Designing a minibinder against a Tannerella ribonuclease P protein

A phenylalanine juts from a helix of the target, the protein component of Tannerella ribonuclease P, beside a hydrophobic stretch of sheet and a basic loop. All structures and binding outcomes described here come from computation, and none has been measured.

Target sequence: MTTGETKNQLPKRERLYLKRDLERLFASGQSFIAYPLRVVYCSEPATDRAPGVAILASAPKRRVRHAVDRNRIKRLIREAYRTRKTPLTERCALHGRYLHIGFMYVGNDLPTHAAIEKAMHKAVSQILQKTT

Starting binder, 93 residues: DDDFDFDFDDDDEDEAERLFYLAMYLRWILAPYNRDELKARMRRKGLSPAELLREVAAERFAKLGEKRRKSNQRNFDKYFPRLLKIAERYLAQ

Modelled complex:
Amino acid sequence: MTTGETKNQLPKRERLYLKRDLERLFASGQSFIAYPLRVVYCSEPATDRAPGVAILASAPKRRVRHAVDRNRIKRLIREAYRTRKTPLTERCALHGRYLHIGFMYVGNDLPTHAAIEKAMHKAVSQILQKTT
Amino acid sequence: DDDFDFDFDDDDEDEAERLFYLAMYLRWILAPYNRDELKARMRRKGLSPAELLREVAAERFAKLGEKRRKSNQRNFDKYFPRLLKIAERYLAQ
């Protein structure tokens, strides 16, 4: 059964989609490489919304020509995030913060599942280190 | 980070991903300068945000090989209204 899989939508509160949040990520975000991912993140005190983490996954056409493959890469990124997000979400809740993260695929070819998992582990670890 | 090549296709992206990609492209274009430097340049030269963005993009693209320069100029022109809107908000802060 593939009904839920075809949309692969994060809960709205975990999706980075608000124009102002994306603009703040641009203006104030920090960037690093956890190959094959470029990671851009920014943390700020929570105000009018509940604290927590929201993400966006991107796979530009330059790196991956076929839309089916780009969609698979974005799903791999979200899946790897979902299984590793708890330390980030718990810290945000504890400290009353928003954490916004953009993941951009920057590899030259199709990644293995393991490569994305390893990169996400590194990315989460580095964000935890940099936001202490 | 000199290796950003614009490659964006409206047909394949939702609005949030589109905005994120354009913001990262703009970040790459403006990377040689921080916001205070850009504002100071605008005041010193009497530039609008649009004129500043075109000038800085031209500097950025001039350092690329011919193929990449032409591709970046084409895509910059195509998405200029949206890039400008993001840049205007950034510079107003």

The binder lays its first helix across the site, while its fourth helix also reaches target Phe26 and its acidic N-terminal loop runs past target Lys61 and Arg62. Each round alters the parent sequence, the best design so far.

Round 1 makes E17Y+L26P+R27E, and computed binding goes down sharply. In the parent sequence, Glu17 hydrogen-bonds to target Ser58 and the Ala59 backbone and pairs with Lys74. Binder Leu26 and Arg27 rest on target Phe26, with the arginine also bonding to the target backbone. The variant cannot be placed reliably, so lost polar contacts and a helix disrupted by proline are only plausible causes.

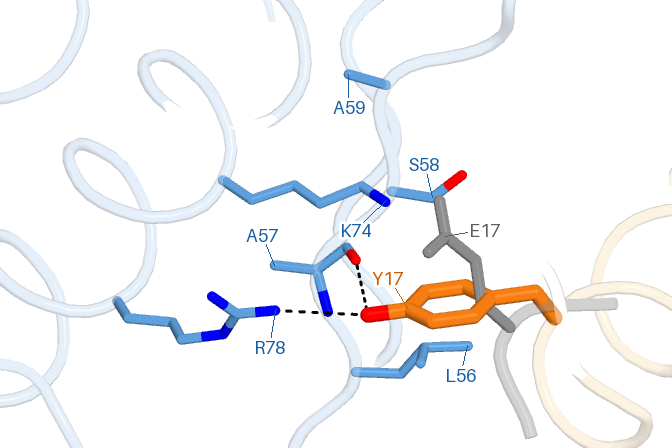
E17Y near target Ser58, Ala59 and Lys74, with the old side chain gray, the new one orange and target residues blue. These views use one predicted model apiece and draw its polar contacts as dashes; the text follows the consensus of the predictions, so the two can differ.

In round 2, D9E+E17M+R89E lowers predicted affinity. Binder Met17 touches target Leu56 and Ser58 but gives up the glutamate's hydrogen bonds and salt bridge. Binder position 9 loses its pairing with target Lys61, and Glu89 pairs with target Lys19 while facing the like charge of Glu23. Any of these could contribute.

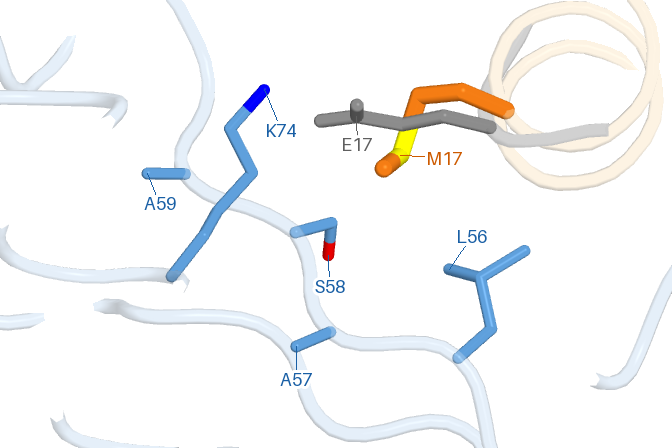
E17M beside target Leu56, Ser58 and Lys74.

Round 3 tries D36A, and computed binding stays about level. Neither side chain makes lasting contact with the target from this position in the binder's second helix, and the substitution is dropped.

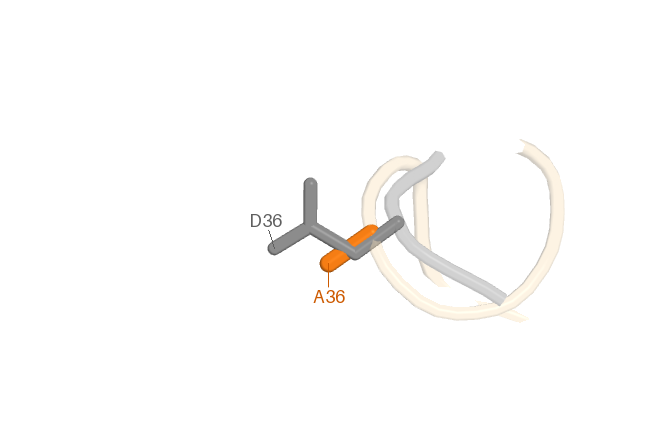
D36A, with no target residue close enough to draw.

Y21L, in round 4, is expected to enhance affinity. In the binder's first helix, the tyrosine lies against target Pro60 and Met104, whereas the leucine keeps only Pro60. A smaller hydrophobic group may fit more easily beside this loop, though the contacts alone do not explain the gain. Y21L enters the parent sequence.

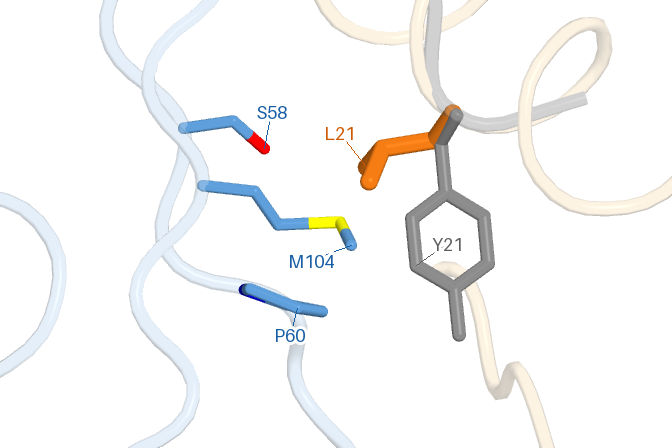
Y21L beside target Ser58, Pro60 and Met104.

For L19R+L30F+L64V in round 5, the predicted effect is neutral. Binder Arg19 lies along target Lys19 and Leu22 as the leucine does, probably using its aliphatic stem. Binder position 30 only grazes target Phe26 with either residue, and position 64 stays off the interface. None is kept.

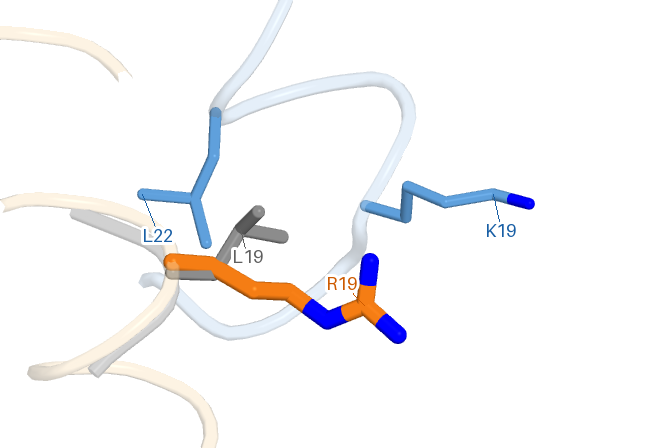
L19R next to target Lys19 and Leu22.

Round 6 introduces D3L+F6Y+R68I with little change in predicted affinity. The binder loses the contact of Phe6 with target Pro60 and Met104, but also sheds the charge of Arg68 near target Arg62, and its Leu21 now reaches Met104. These shifts may cancel, and the parent sequence stands.

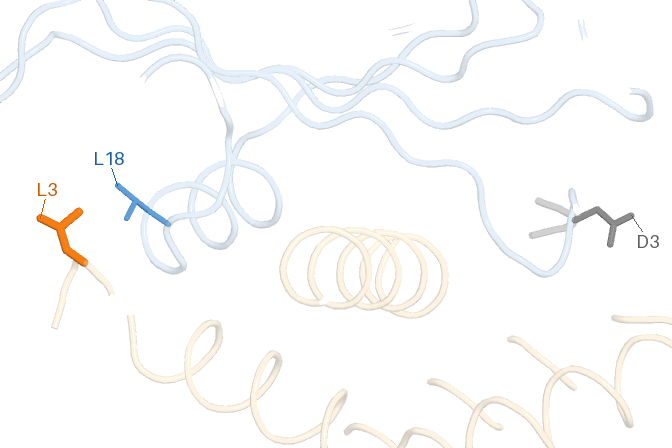
D3L near target Leu18, with the old binder laid onto the new pose.

With A16L+L19I+F20L in round 7, the design is far less likely to bind, by the model. In the parent sequence, Phe20 nestles among target Leu22, Leu25, Leu56, Ser58, Gly102 and Met104, while Ala16 meets target Tyr17. No dependable arrangement emerges for the variant. Leucine may underfill the pocket at 20 or crowd the target at 16, and a cost from the branched isoleucine at 19 is also possible.

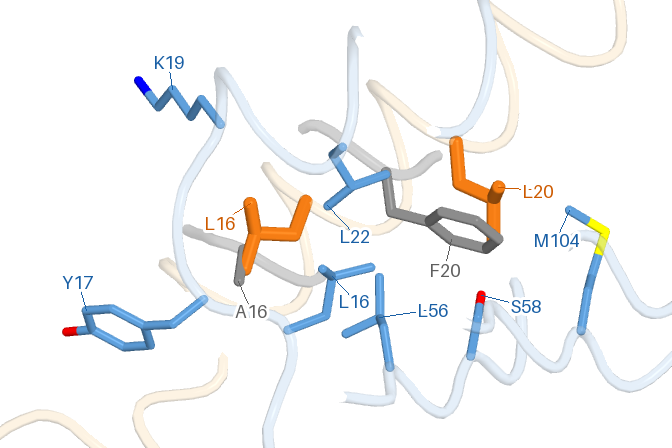
F20L and A16L among target Tyr17, Leu22, Leu56 and Met104.

Round 8, S71R, leaves computed binding much as it is. The serine has no lasting target partner, and the arginine approaches the like charge of target Arg62 at no evident net cost. It is not carried forward.

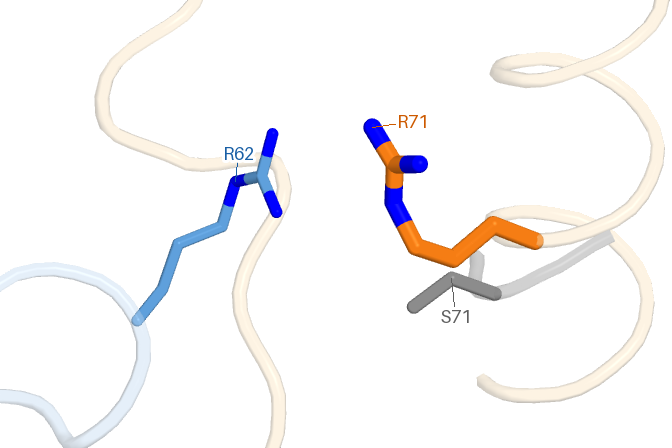
S71R near target Arg62.

The predicted effect of D5V+D9Q+R27V in round 9 is negative. Binder Val27 still touches target Phe26, but its side chain cannot donate the arginine's hydrogen bonds to the backbone of Phe26 and Gly29. In the binder's loop, Val5 nearly lets go of target Arg62, and Gln9 trades a salt bridge with target Arg70 for a bond to the Lys61 backbone. The loss could arise in either region.

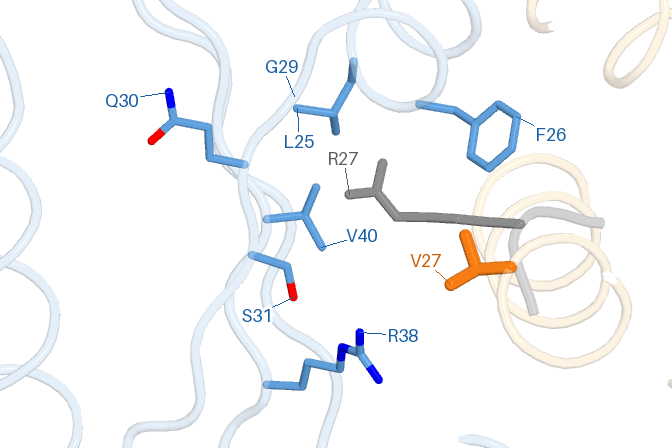
R27V beside target Phe26, Gly29 and Val40.

Round 10 brings L19R+A23I+A87V, and computed binding goes up. Binder Ala23 reaches only target Phe26, while the larger Ile23 also covers Leu22 and Glu23. Binder Arg19 keeps the leucine's partners, and position 87 has none. Fuller packing against the target helix is the likeliest explanation, although A23I is not tested alone. All three join the parent sequence.

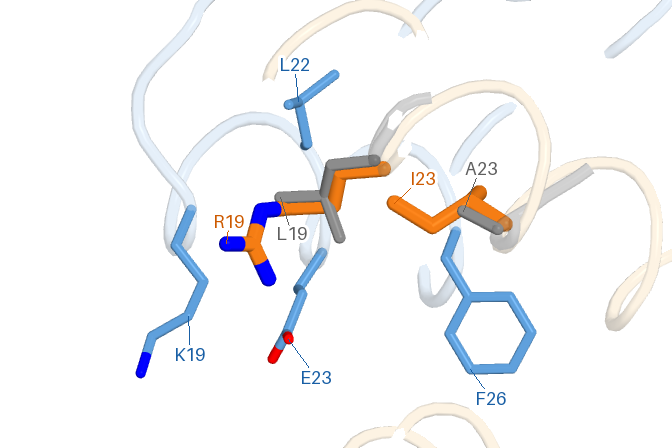
L19R and A23I against target Lys19, Leu22, Glu23 and Phe26.

In round 11, D11A+R19L+L26F is expected to reduce affinity. Binder position 19 still meets target Lys19 and Leu22, binder position 26 still meets the target's Phe26, and position 11 remains unengaged. The cost may be indirect, since binder Asp9 loses its salt bridge to target Lys61 and binder Ile23 parts from target Glu23.

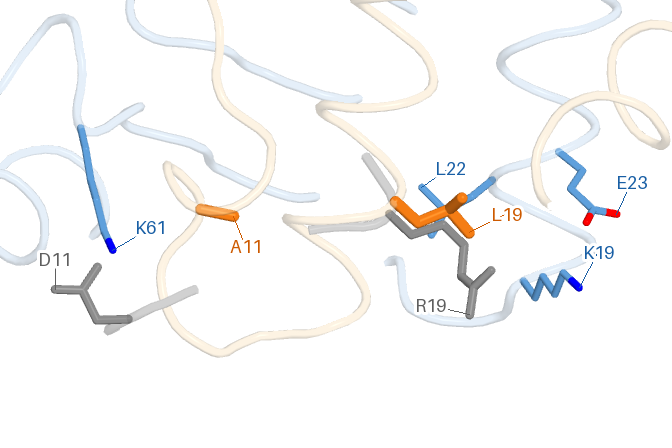
R19L and D11A with target Lys19, Leu22, Glu23 and Lys61.

Round 12 tests F6A, and predicted affinity is essentially unchanged. In this parent sequence the loop's Phe6 has no persistent target contact, nor does the alanine, so the ring appears dispensable. The substitution is not adopted.

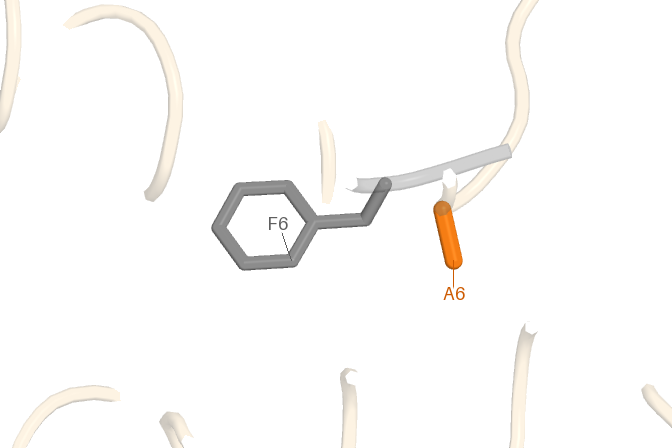
F6A, with no target residue within drawing range.

After D9E+E17V+M24R in round 13, predicted affinity is lower. Like methionine earlier, binder Val17 touches target Leu56 and Ser58 without the glutamate's polar bonds, and Glu9 again fails to pair with target Lys61. Binder Met24 lies on target Arg38, Val40 and Met104, whereas arginine keeps Val40 and sets a positive charge beside Arg38. Each is a plausible penalty.

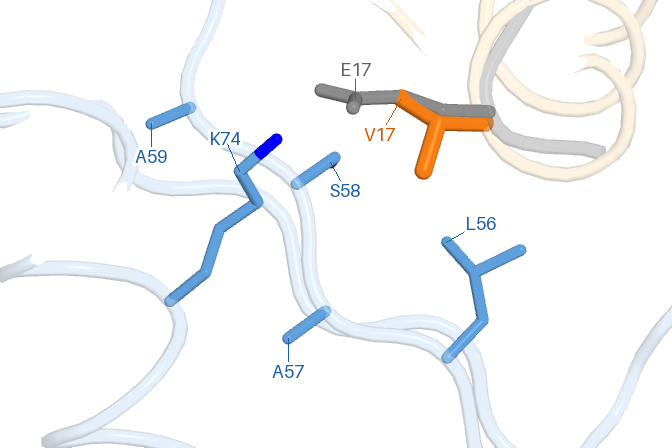
E17V beside target Leu56, Ser58 and Lys74.

Round 14 combines L30F+K67E+S71R, and the predicted effect is positive. Binder Phe30 takes over the leucine's contact with target Phe26, position 67 stays off the target, and binder Arg71 sits near target Arg62. Contact between the aromatic rings may help, but L30F and S71R each appear in an earlier neutral round, so the cause is uncertain. The parent sequence takes all three.

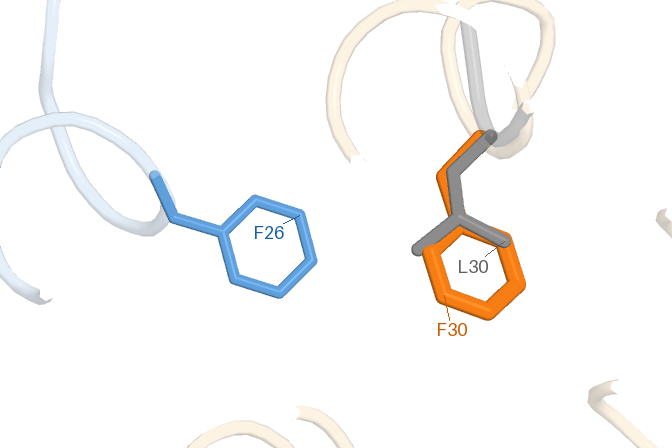
L30F against target Phe26.

With F4E+L26I+F30A in round 15, computed binding goes down. Binder Glu4 abandons the phenylalanine's contact with target Met104, and binder Ala30 falls short of target Phe26, which Ile26 still touches. Reduced hydrophobic cover at either spot could account for the decline.

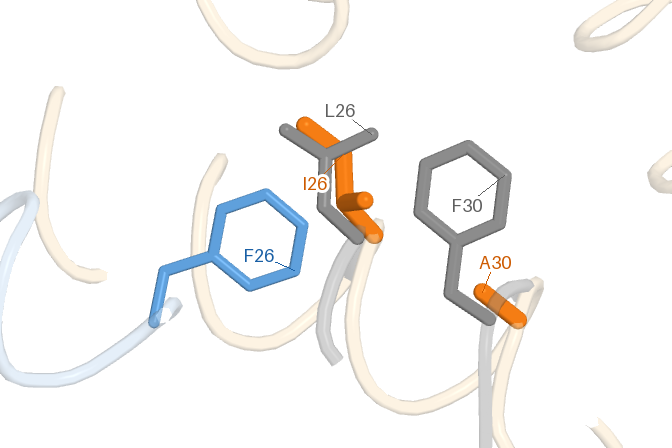
L26I and F30A around target Phe26.

K45R, in round 16, has no appreciable predicted effect. Neither residue engages the target from the binder's second helix, and a new salt bridge from binder Asp2 to target Arg63 brings no clear benefit. The parent sequence is retained.

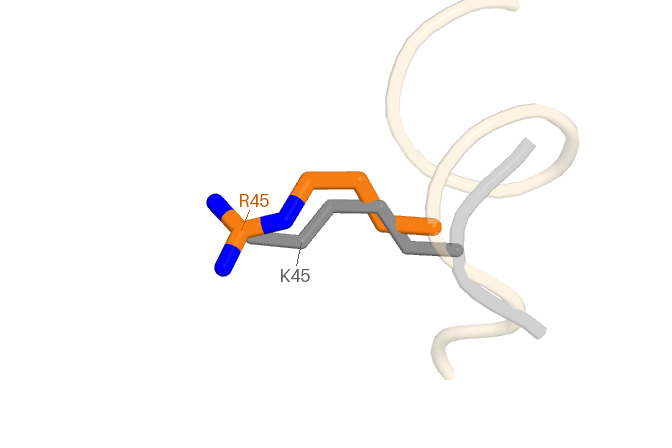
K45R, with no target residue near enough to show.

Round 17 makes R89F, and by the model the design is less likely to bind. Binder Arg89 forms a salt bridge with target Glu23, which phenylalanine can only lean against. That pairing seems worth the arginine's proximity to target Lys19, though contacts also slip elsewhere, including binder Ile86 with target Glu23.

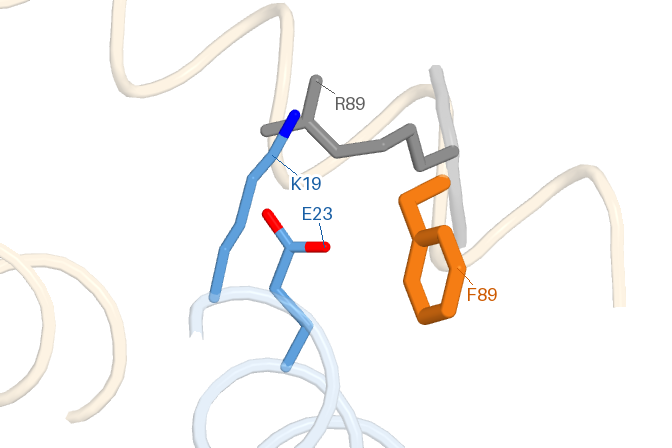
R89F near target Lys19 and Glu23.

The best design comes from round 14 and carries L19R+Y21L+A23I+L30F+K67E+S71R+A87V. Its predicted affinity is much higher than that of the starting binder.

Final sequence: DDDFDFDFDDDDEDEAERRFLLIMYLRWIFAPYNRDELKARMRRKGLSPAELLREVAAERFAKLGEERRKRNQRNFDKYFPRLLKIVERYLAQ

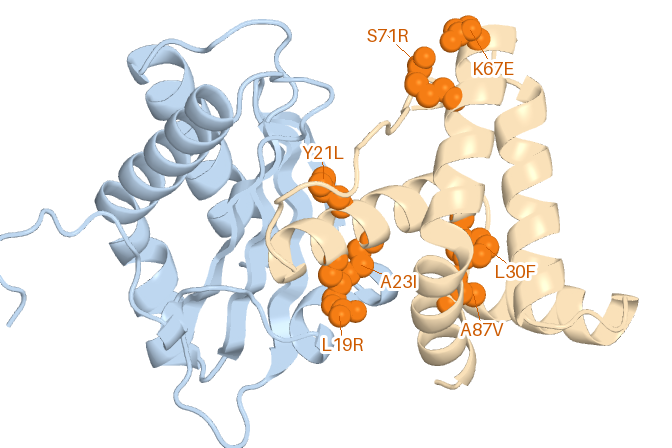
The final complex, with the target pale blue, the binder pale orange and side chains that differ from the start as orange spheres.

Against this target, the predictions favor a binder helix with a hydrophobic face: Phe20 in the pocket between target helix and sheet, a small Ala16 nearby, Met24 on the sheet, and leucine rather than tyrosine at 21 beside target Pro60. They also favor surrounding target Phe26 with binder Ile23, Leu26 and Phe30, backed by the unvaried Ile86 and Tyr90. At the edges, the preferred binder residues are charged: Glu17 for target Ser58, Ala59 and Lys74, Arg27 for the target backbone near Gly29, Arg89 for target Glu23, and Asp9 for target Lys61.

The predictions disfavor replacing those charged residues, shrinking the binder's contacting aromatics, putting proline in its first helix, or placing a positive charge beside target Arg38. Of these preferences, only Leu21 and Arg89 rest on single substitutions, and the rest are inferred from combined changes and modelled contacts.